Student: The target is a phospholipid binding protein from Legionella: MRINLFRKLFLTMIFTLLMGCQGYNAAGGIFNFPLQSSDESLQAAVSETLRNHKLLRDAPLHVEVANGVVYLSGYVKTIRQSDTAAELAGKINGVKYVQNDIVVRK

The starting binder is a nanobody: DVQLVESGGGLVQAGGSLRLSCAASGFISSIYAMYWGRQAPGKGREWVSGIRGSYKVRYYASSVKGRFTISRDNAKNTLYLQMNNLKPEDTALYYCATERRGDDDDDYVLDYWGQGTQVTVSS

The predicted pose of the binder on its target:
């Protein structure tokens, strides 16, 4: 069950993978790994992909991700730019779907 | 040729829900995008929601955003529209349609459409 109670009741992870020390002093302490925040990782990956694309890097685009869904907004000048942004976002592993709210203004 | 058959319409009270289906058959490899439109009595056609390019990119008209959810089952070549919190102004003939990419990269062409399925929302 994914719930807010994870902050309180769990968490179990082998911390040696990360080397991010949390400083637990208790014998047998359990390192809390955050849930793999695929939303934050997806947002970064989508944003970087759009910024690095020649057709899109100067366009004022905004990316939000929630529950694996990418929400694109902002402005472009052509339908091709809008479609390109949405398709690039949709190809990133872990994206469930893209809601494309980009506005096309010439 | 592509054939589109809509189903799932009906009479429902305001606040209710319906799920529309659109089964696509024929030369479906030519389909670039699928969408739902609607036409209320005495009004023009209104674009409602669509899926373009890959099945992952979804679009909604502002009047239905947050209430309607579009999806597509690519294995069945079936487009769905889940309509929640229905209002009397949603009363219309709902039809699905396809688009193909025109010769211009910034041009899309209405290609095929179905006969539609009636949705009537009583107050």
């Amino acid at each position: 069950m994914r719930i807010n109670l994870f902050r309180k009741l769990f968490l179990t992870m082998i911390f040696t993978l990360l080397m991010g020390c949390q400083g637990y002093n208790a014998a047998g302490g359990i390192f809390n790994f955050p849930l793999q925040s695929s939303d934050e990782s997806l947002q970064a990956a989508v944003s970087e992909t759009l910024r690095n694309h020649k057709l899109l890097r100067d366009a004022p685009l905004h990316v939000e991700v929630a529950n694996g869904v990418v929400y694109l907004s902002g402005y472009v000048k052509t339908i091709r730019q809008s479609d390109t942004a949405a398709e690039l976002a949709g190809k990133i592993n872990g994206v469930k779907y893209v809601q494309n709210d980009i506005v096309v203004r010439k | 040729d592509v054939q589109l058959v809509e189903s799932g319409g009906g009479l429902v009270q305001a606040g209710g829900s319906l799920r529309l289906s659109c089964a696509a058959s024929g030369f479906i490899s030519s389909i670039y995008a699928m969408y739902w439109g609607r036409q209320a009595p005495g009004k023009g056609r209104e674009w409602v929601s669509g899926i373009r390019g890959s099945y992952k990119v979804r679009y909604y008209a502002s009047s239905v955003k947050g209430r309607f959810t579009i999806s597509r089952d690519n294995a069945k070549n079936t487009l769905y529209l889940q309509m929640n919190n229905l209002k009397p102004e949603d009363t219309a003939l709902y039809y699905c349609a396809t688009e193909r990419r025109g010769d211009d990269d910034d041009d899309y062409v209405l290609d095929y459409w179905g006969q539609g399925t009636q949705v009537t929302v009583s107050s």

Where do they meet?

Tutor: The structures, like every gain, loss or tie we discuss, are computed estimates rather than measurements. Numbering runs sequentially along each chain, not by an antibody scheme. The target offers a helix bearing I79, R80, D83, A86, E87 and G90, and a strand from V98 to N100. The binder's CDR2 pairs with that strand through the backbones of K56 and R58 and also reaches the helix, while CDR3 sits near the helix's start.

Student: So if I introduce K56L, does predicted binding go down?

Tutor: Yes, it is predicted to drop. In CDR2, K56 lies against the target's G90 and hydrogen-bonds to the backbone of G90 and V95. Leucine's side chain cannot donate such bonds, which may be why the variant has no reliable placement. The starting design remains the incumbent, our best so far.

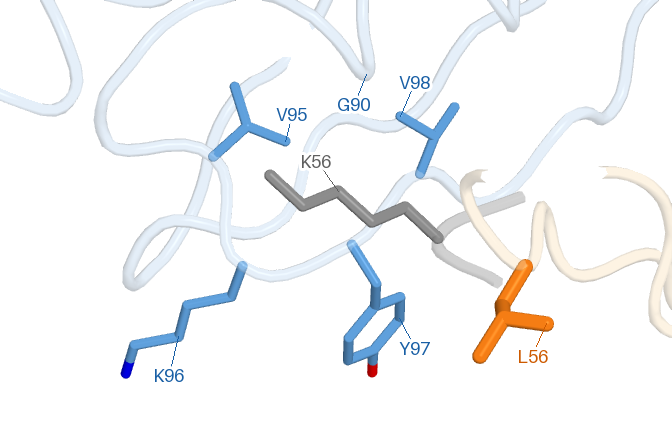
K56L beside target G90 and V95 to V98, with the old side chain gray, the new one orange and target residues blue. Dashes in these pictures mark polar contacts in a single prediction; the text follows the consensus of the predictions, so the two can differ.

Student: How does Y55W/D107Q alter the interaction?

Tutor: The predicted interaction is enhanced, and this becomes the incumbent. Position 55 in CDR2 makes no stable contact either way, and Q107 in CDR3 gains only a graze of the target's I79. These contacts don't explain the gain, and neither change can be credited alone.

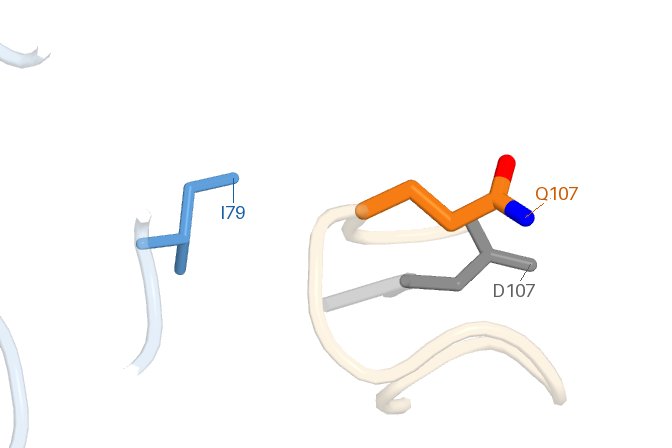
D107Q beside target I79.

Student: Does the Y32F/D105R/Y108T variant still hold onto the target as well?

Tutor: No, it is predicted to hold on less well. The binder loses D105's salt bridge to target R80, Y108's contacts with target I79 and D83, and Y32's light touch on D83. The pose moves, and binder R52 replaces R101 as D83's partner. The CDR3 losses plausibly outweigh that new bridge.

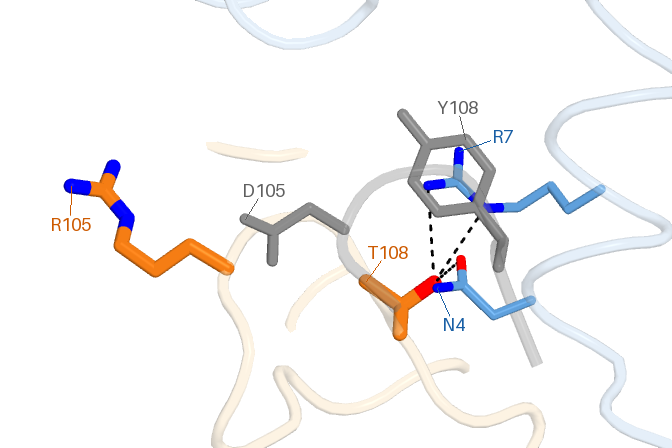
Y108T and D105R with target N4 and R7, the old binder overlaid on the new pose.

Student: Does D106S/Q107D/Y108F render the binder less effective?

Tutor: Yes, far less effective in the prediction, with no dependable pose. In the incumbent, D106 and Q107 only brush the target, while Y108 rests on target I79 and hydrogen-bonds to D83. Phenylalanine's missing hydroxyl is a suspect, but this round doesn't isolate it.

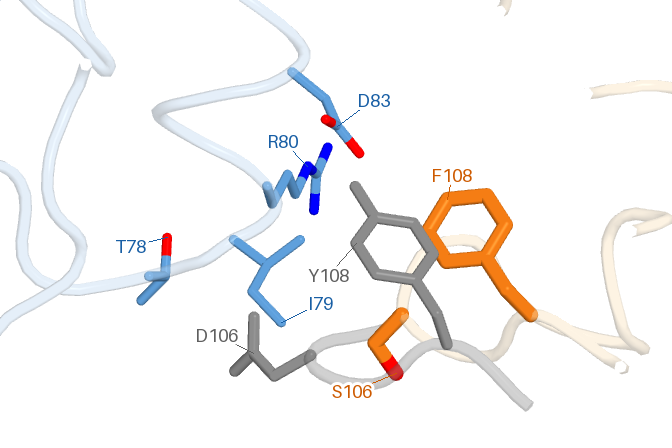
Y108F and D106S near target T78, I79, R80 and D83.

Student: If I introduce A33G/G102R/Y108R, does binding go down?

Tutor: No, predicted binding goes up, and all three changes enter the incumbent. R108 trades tyrosine's contacts for a salt bridge with target D83, while positions 33 and 102 still make no lasting contact. As the pose adjusts, binder Y32 hydrogen-bonds to target E87, and binder R52 takes over from R101 at D83. Positive charge seems to suit this acidic face, though the credit is shared.

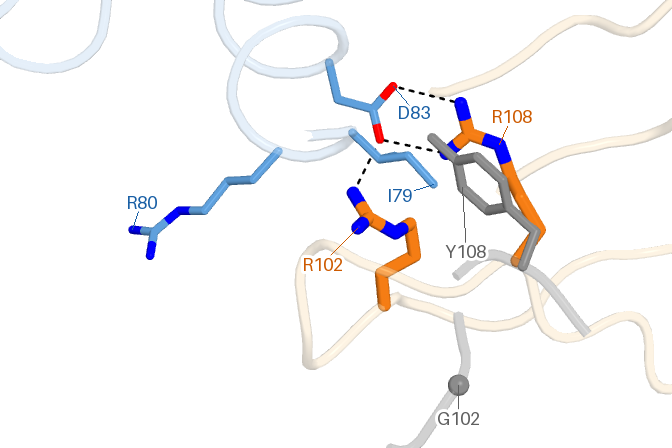
Y108R and G102R near target I79, R80 and D83.

Student: Tell me how R58G alters the interaction.

Tutor: The computed interaction is greatly diminished, with no trustworthy pose. Binder R58 lies against target Y97 and pairs its backbone with V98 and N100. Glycine keeps those backbone groups, but removes the packing and adds flexibility, probably loosening the strand pairing.

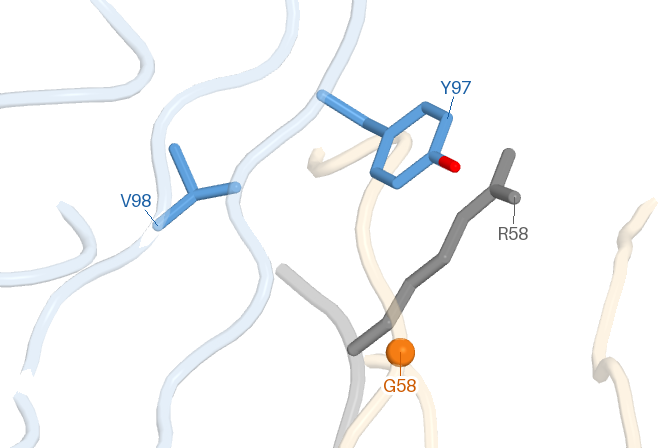
R58G overlaid on the earlier pose, with target Y97 and V98.

Student: Does the R108Y variant hold on as well as the incumbent?

Tutor: No, its predicted hold is far weaker. The salt bridge to target D83 disappears and the pose moves. Tyrosine leans on target I79 again without recovering its earlier hydrogen bond. This single reversal shows that arginine matters in the current design, probably through its charge.

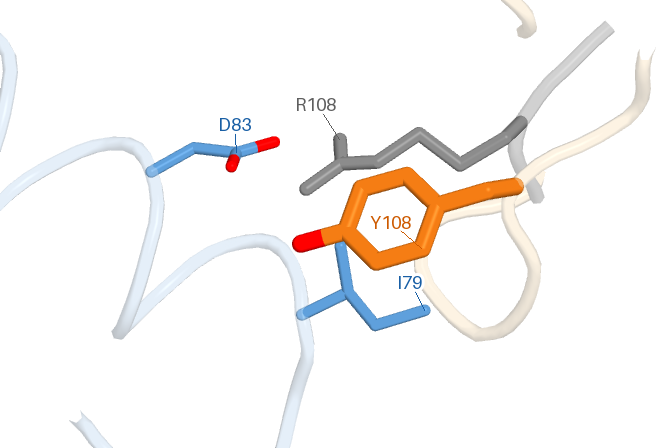
R108Y beside target I79 and D83.

Student: Does Y32G make the binder less effective?

Tutor: No, it is predicted to be more effective, and it becomes the incumbent. This CDR1 position gives up its hydrogen bond to target E87. The binder resettles, with K65 gaining packing against target D101 and D105 losing it against target R80. Removing the ring may allow a better fit, but the contacts offer no clear explanation.

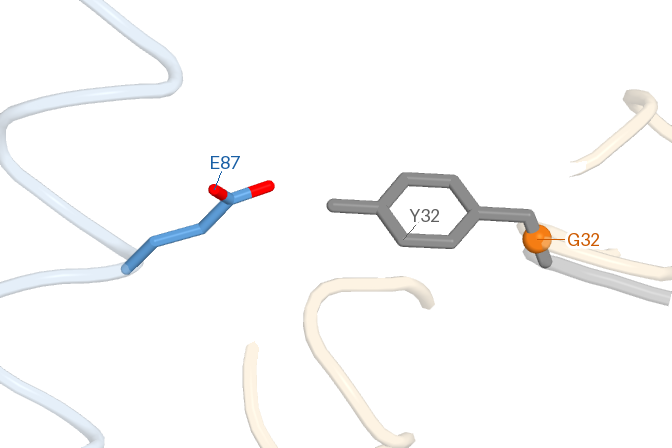
Y32G beside target E87.

Student: So with K56V/R58W/R108Y, does binding go down?

Tutor: Yes, predicted binding drops sharply, and no convincing pose emerges. The changes remove the lysine that bonds to the target's backbone, the arginine on target Y97 and the charge facing target D83. All three positions have already proved sensitive alone, so each could contribute.

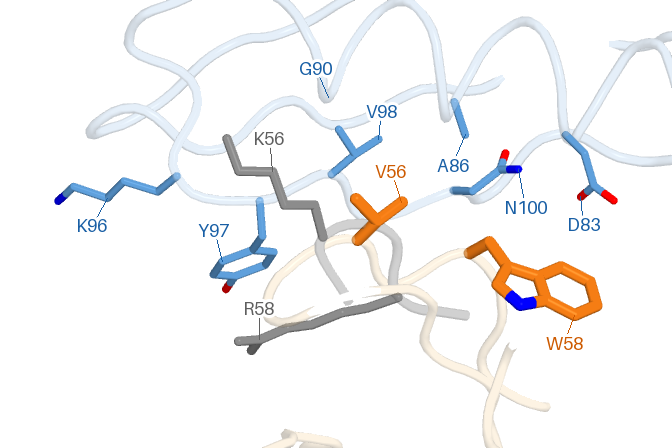
R58W and K56V overlaid on the earlier pose, with target residues including G90, Y97, V98 and N100.

Student: What does R52Y/R58V/R108Y do to the interaction?

Tutor: It greatly diminishes the modelled interaction and leaves the placement uncertain. The incumbent's R52, in CDR2, bridges both D83 and E87 on the target, and its R108 also bridges D83. Neutral tyrosines cannot replace those ion pairs, and valine at 58 may cover target Y97 less well.

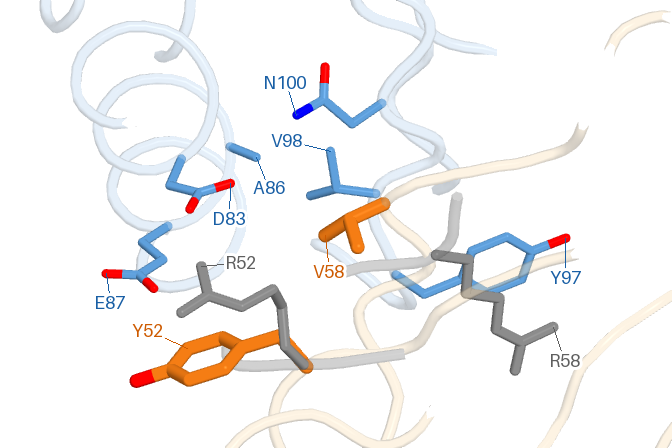
R58V and R52Y overlaid on the earlier pose, with target residues including D83, E87 and Y97.

Student: Does the G53E variant still hold on as well?

Tutor: No, it is expected to hold less well. In CDR2, G53 just skims target E87. Glutamate presses against that residue, bringing two negative charges together, and binder R52 loses its bridge to it. Repulsion and crowding are both plausible causes.

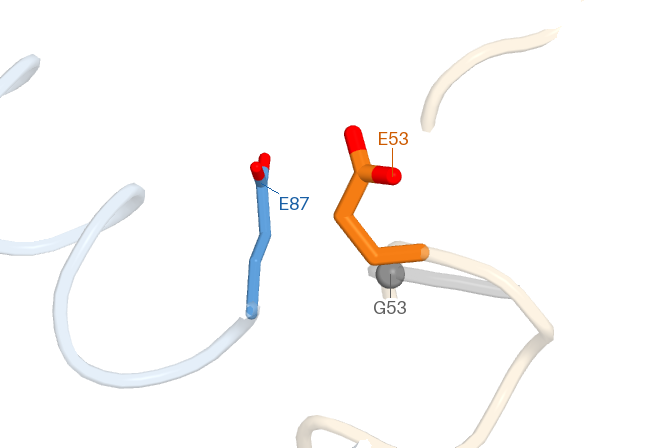
G53E beside target E87.

Student: Does R52K/K56D/D104E render the binder less effective?

Tutor: Yes, much less effective by prediction, with no reliable pose. R52K and D104E keep their charges but alter the geometry of side chains that bridge to the target, at D83 and E87 for the first and R80 for the second. K56D puts an acid where lysine donates hydrogen bonds. That reversal looks harshest, though it isn't tested alone.

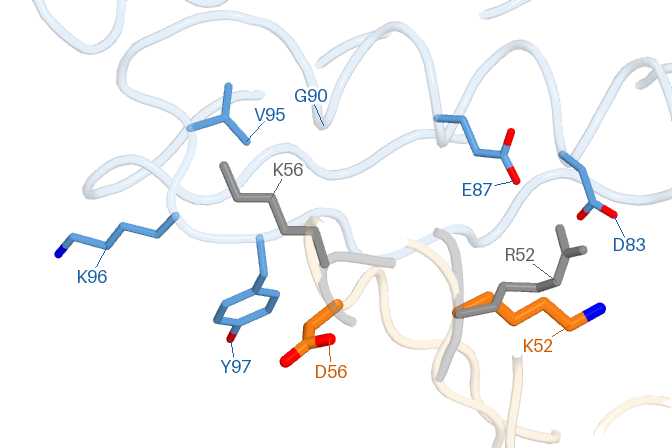
R52K and K56D overlaid on the earlier pose, with target residues including D83, E87, G90 and V95.

Student: If I introduce K56L/D105L/D106E, does binding fall?

Tutor: Yes, computed binding falls. L56 keeps the backbone pairing with target V98 but loses lysine's contacts with G90 and V95. In CDR3, L105 loses its faint contacts, and E106 merely brushes target I79 instead of bonding to R80's backbone. Binder K65 also loses packing on target D101. The result agrees with K56L alone, although the other changes may contribute.

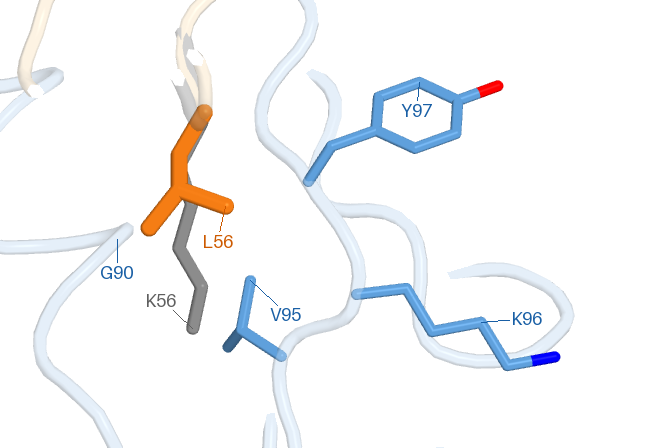
K56L beside target G90, V95, K96 and Y97.

Student: How does G53H alter the interaction?

Tutor: The predicted interaction is diminished. Where glycine hardly meets the target, histidine presses on D83 and E87, and binder R52 again loses its E87 bridge. Since two chemically different replacements share that effect, bulk at 53 is the likelier common problem.

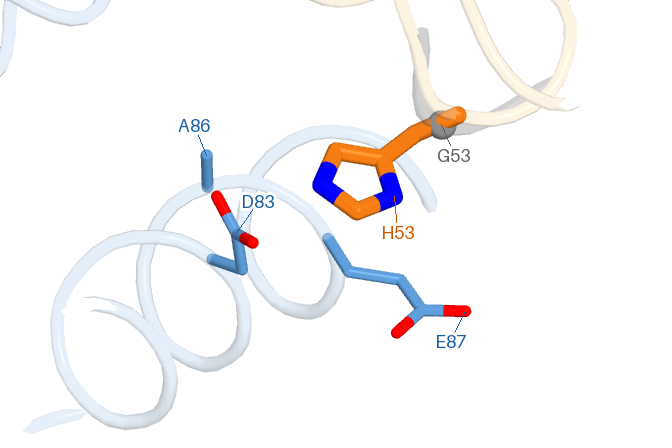
G53H beside target D83, A86 and E87.

Student: Does R52S/R102P/R108Y hold the target as well as before?

Tutor: No, its modelled hold is much poorer, and its position is unresolved. Both arginines that pair with target D83 are gone, along with the bridge to E87. Binder R102 has no stable contact to lose, though proline could reshape CDR3.

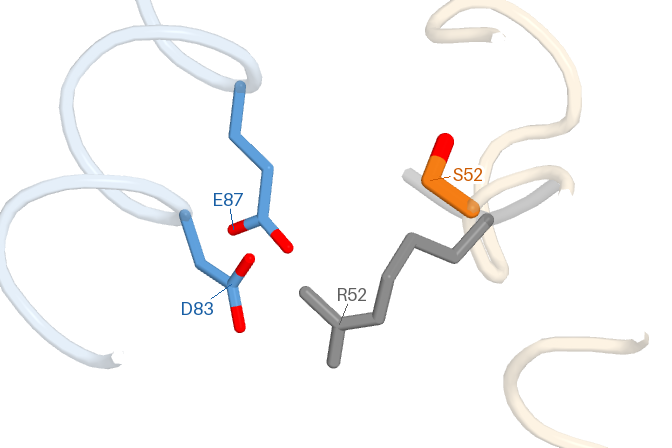
R52S overlaid on the earlier pose, with target D83 and E87.

Student: Does R52S/D106P/R108L leave the binder less effective?

Tutor: Yes, it is predicted to be far less effective, again without a credible pose. The same two charges vanish, and proline replaces the aspartate that bonds to target R80's backbone. Leaving the target's acids without partners is a likely cause in both rounds.

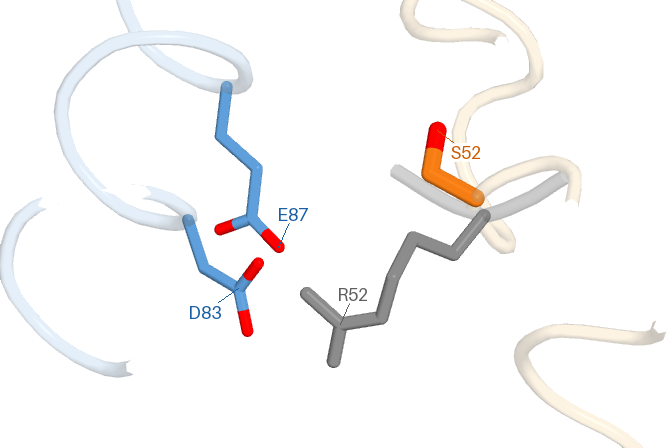
R52S superimposed on the earlier pose, beside target D83 and E87.

Student: So if I introduce D105F, does binding go down?

Tutor: No, predicted binding holds about steady, and the incumbent stays. Binder D105 only grazes target I79 and R80, and phenylalanine grazes R80. Meanwhile binder D104 gains a backbone hydrogen bond to R80, and D106 a salt bridge. The neighboring acids seem able to satisfy that arginine.

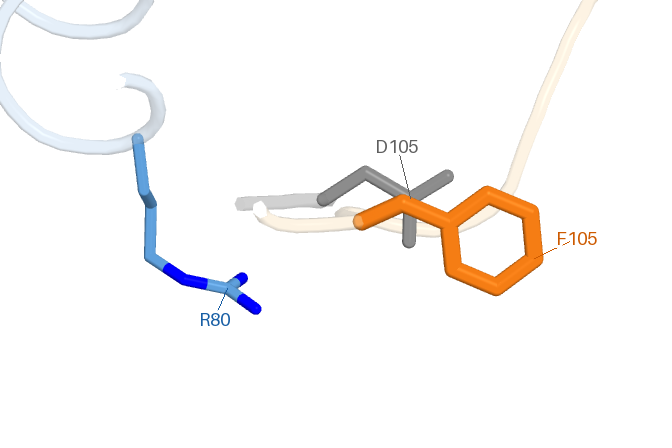
D105F beside target R80.

Student: Tell me how V57I/Y59S affects the interaction.

Tutor: The computed interaction is diminished. In CDR2, I57 extends valine's packing from target A86 to E87, and binder R108 gains contact with target I79. But Y59 hydrogen-bonds to target D83 and N100 and lies against N100, which serine scarcely reaches. Losing the tyrosine probably costs more than the added packing returns.

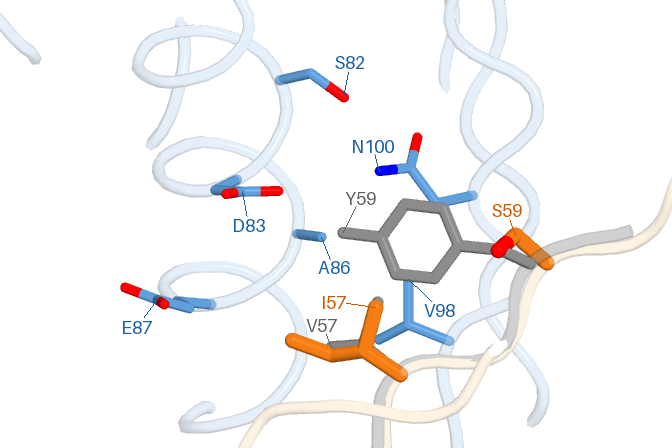
V57I and Y59S with target residues including D83, A86, E87 and N100.

Student: Does the Y59T/D104E/R108H variant still hold on as well?

Tutor: No, it is predicted to hold far less well, with no settled pose. Threonine lacks Y59's reach, and histidine is shorter than R108 and mostly neutral, so two links to target D83 are probably compromised. D104E may also disturb the bridge to target R80.

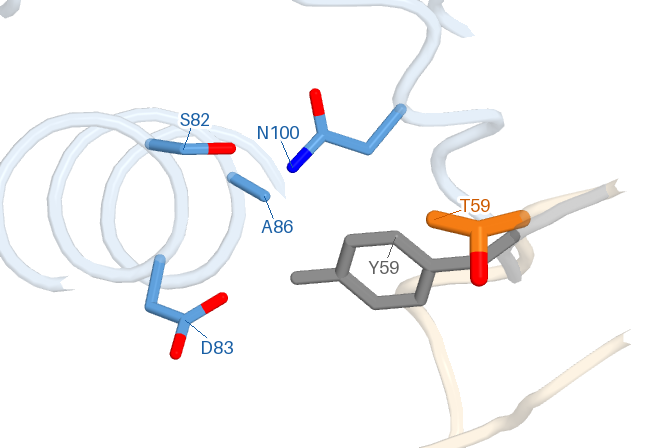
Y59T overlaid on the earlier pose, with target S82, D83, A86 and N100.

Student: Which design comes out best overall?

Tutor: The incumbent carrying Y32G/A33G/Y55W/G102R/D107Q/Y108R, which has a confidently modelled interface and is predicted to bind far better than the start: DVQLVESGGGLVQAGGSLRLSCAASGFISSIGGMYWGRQAPGKGREWVSGIRGSWKVRYYASSVKGRFTISRDNAKNTLYLQMNNLKPEDTALYYCATERRRDDDDQRVLDYWGQGTQVTVSS

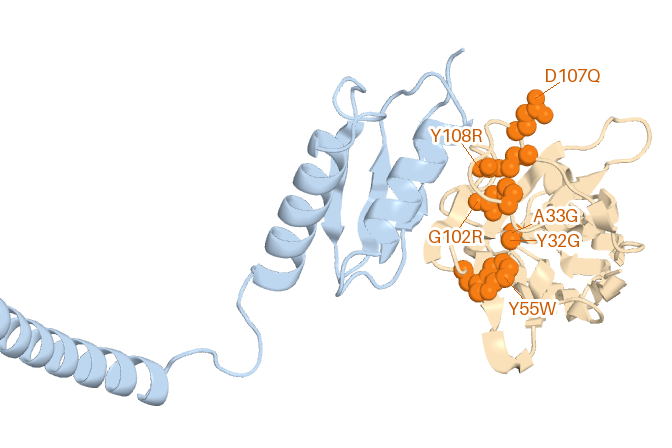
The whole final complex, with the target pale blue, the binder pale orange and side chains that differ from the start as orange spheres.

Student: What does this target want from a binder?

Tutor: The predictions favor a CDR2 that pairs with the target's strand and supports that pairing with side chains. Binder K56 supplies a long hydrogen-bond donor for the backbone of target G90 and V95, binder R58 covers target Y97, and binder Y59 spans target D83 and N100. Around them, the binder's V57, Y60 and K65 meet the target's A86, Q99 and D101, respectively.

Along the helix they favor complementary charges: binder R52 and R108 facing the acidic patch of D83 and E87, and binder D104 and D106 beside target R80. They also favor glycine at binder positions 32 and 53, while 105 tolerates phenylalanine. They argue against leucine at 56, glycine at 58, bulk at 53 and removing the arginines that face the target's acids. Small side chains at 59 also look unfavorable, though that evidence comes only from combined changes.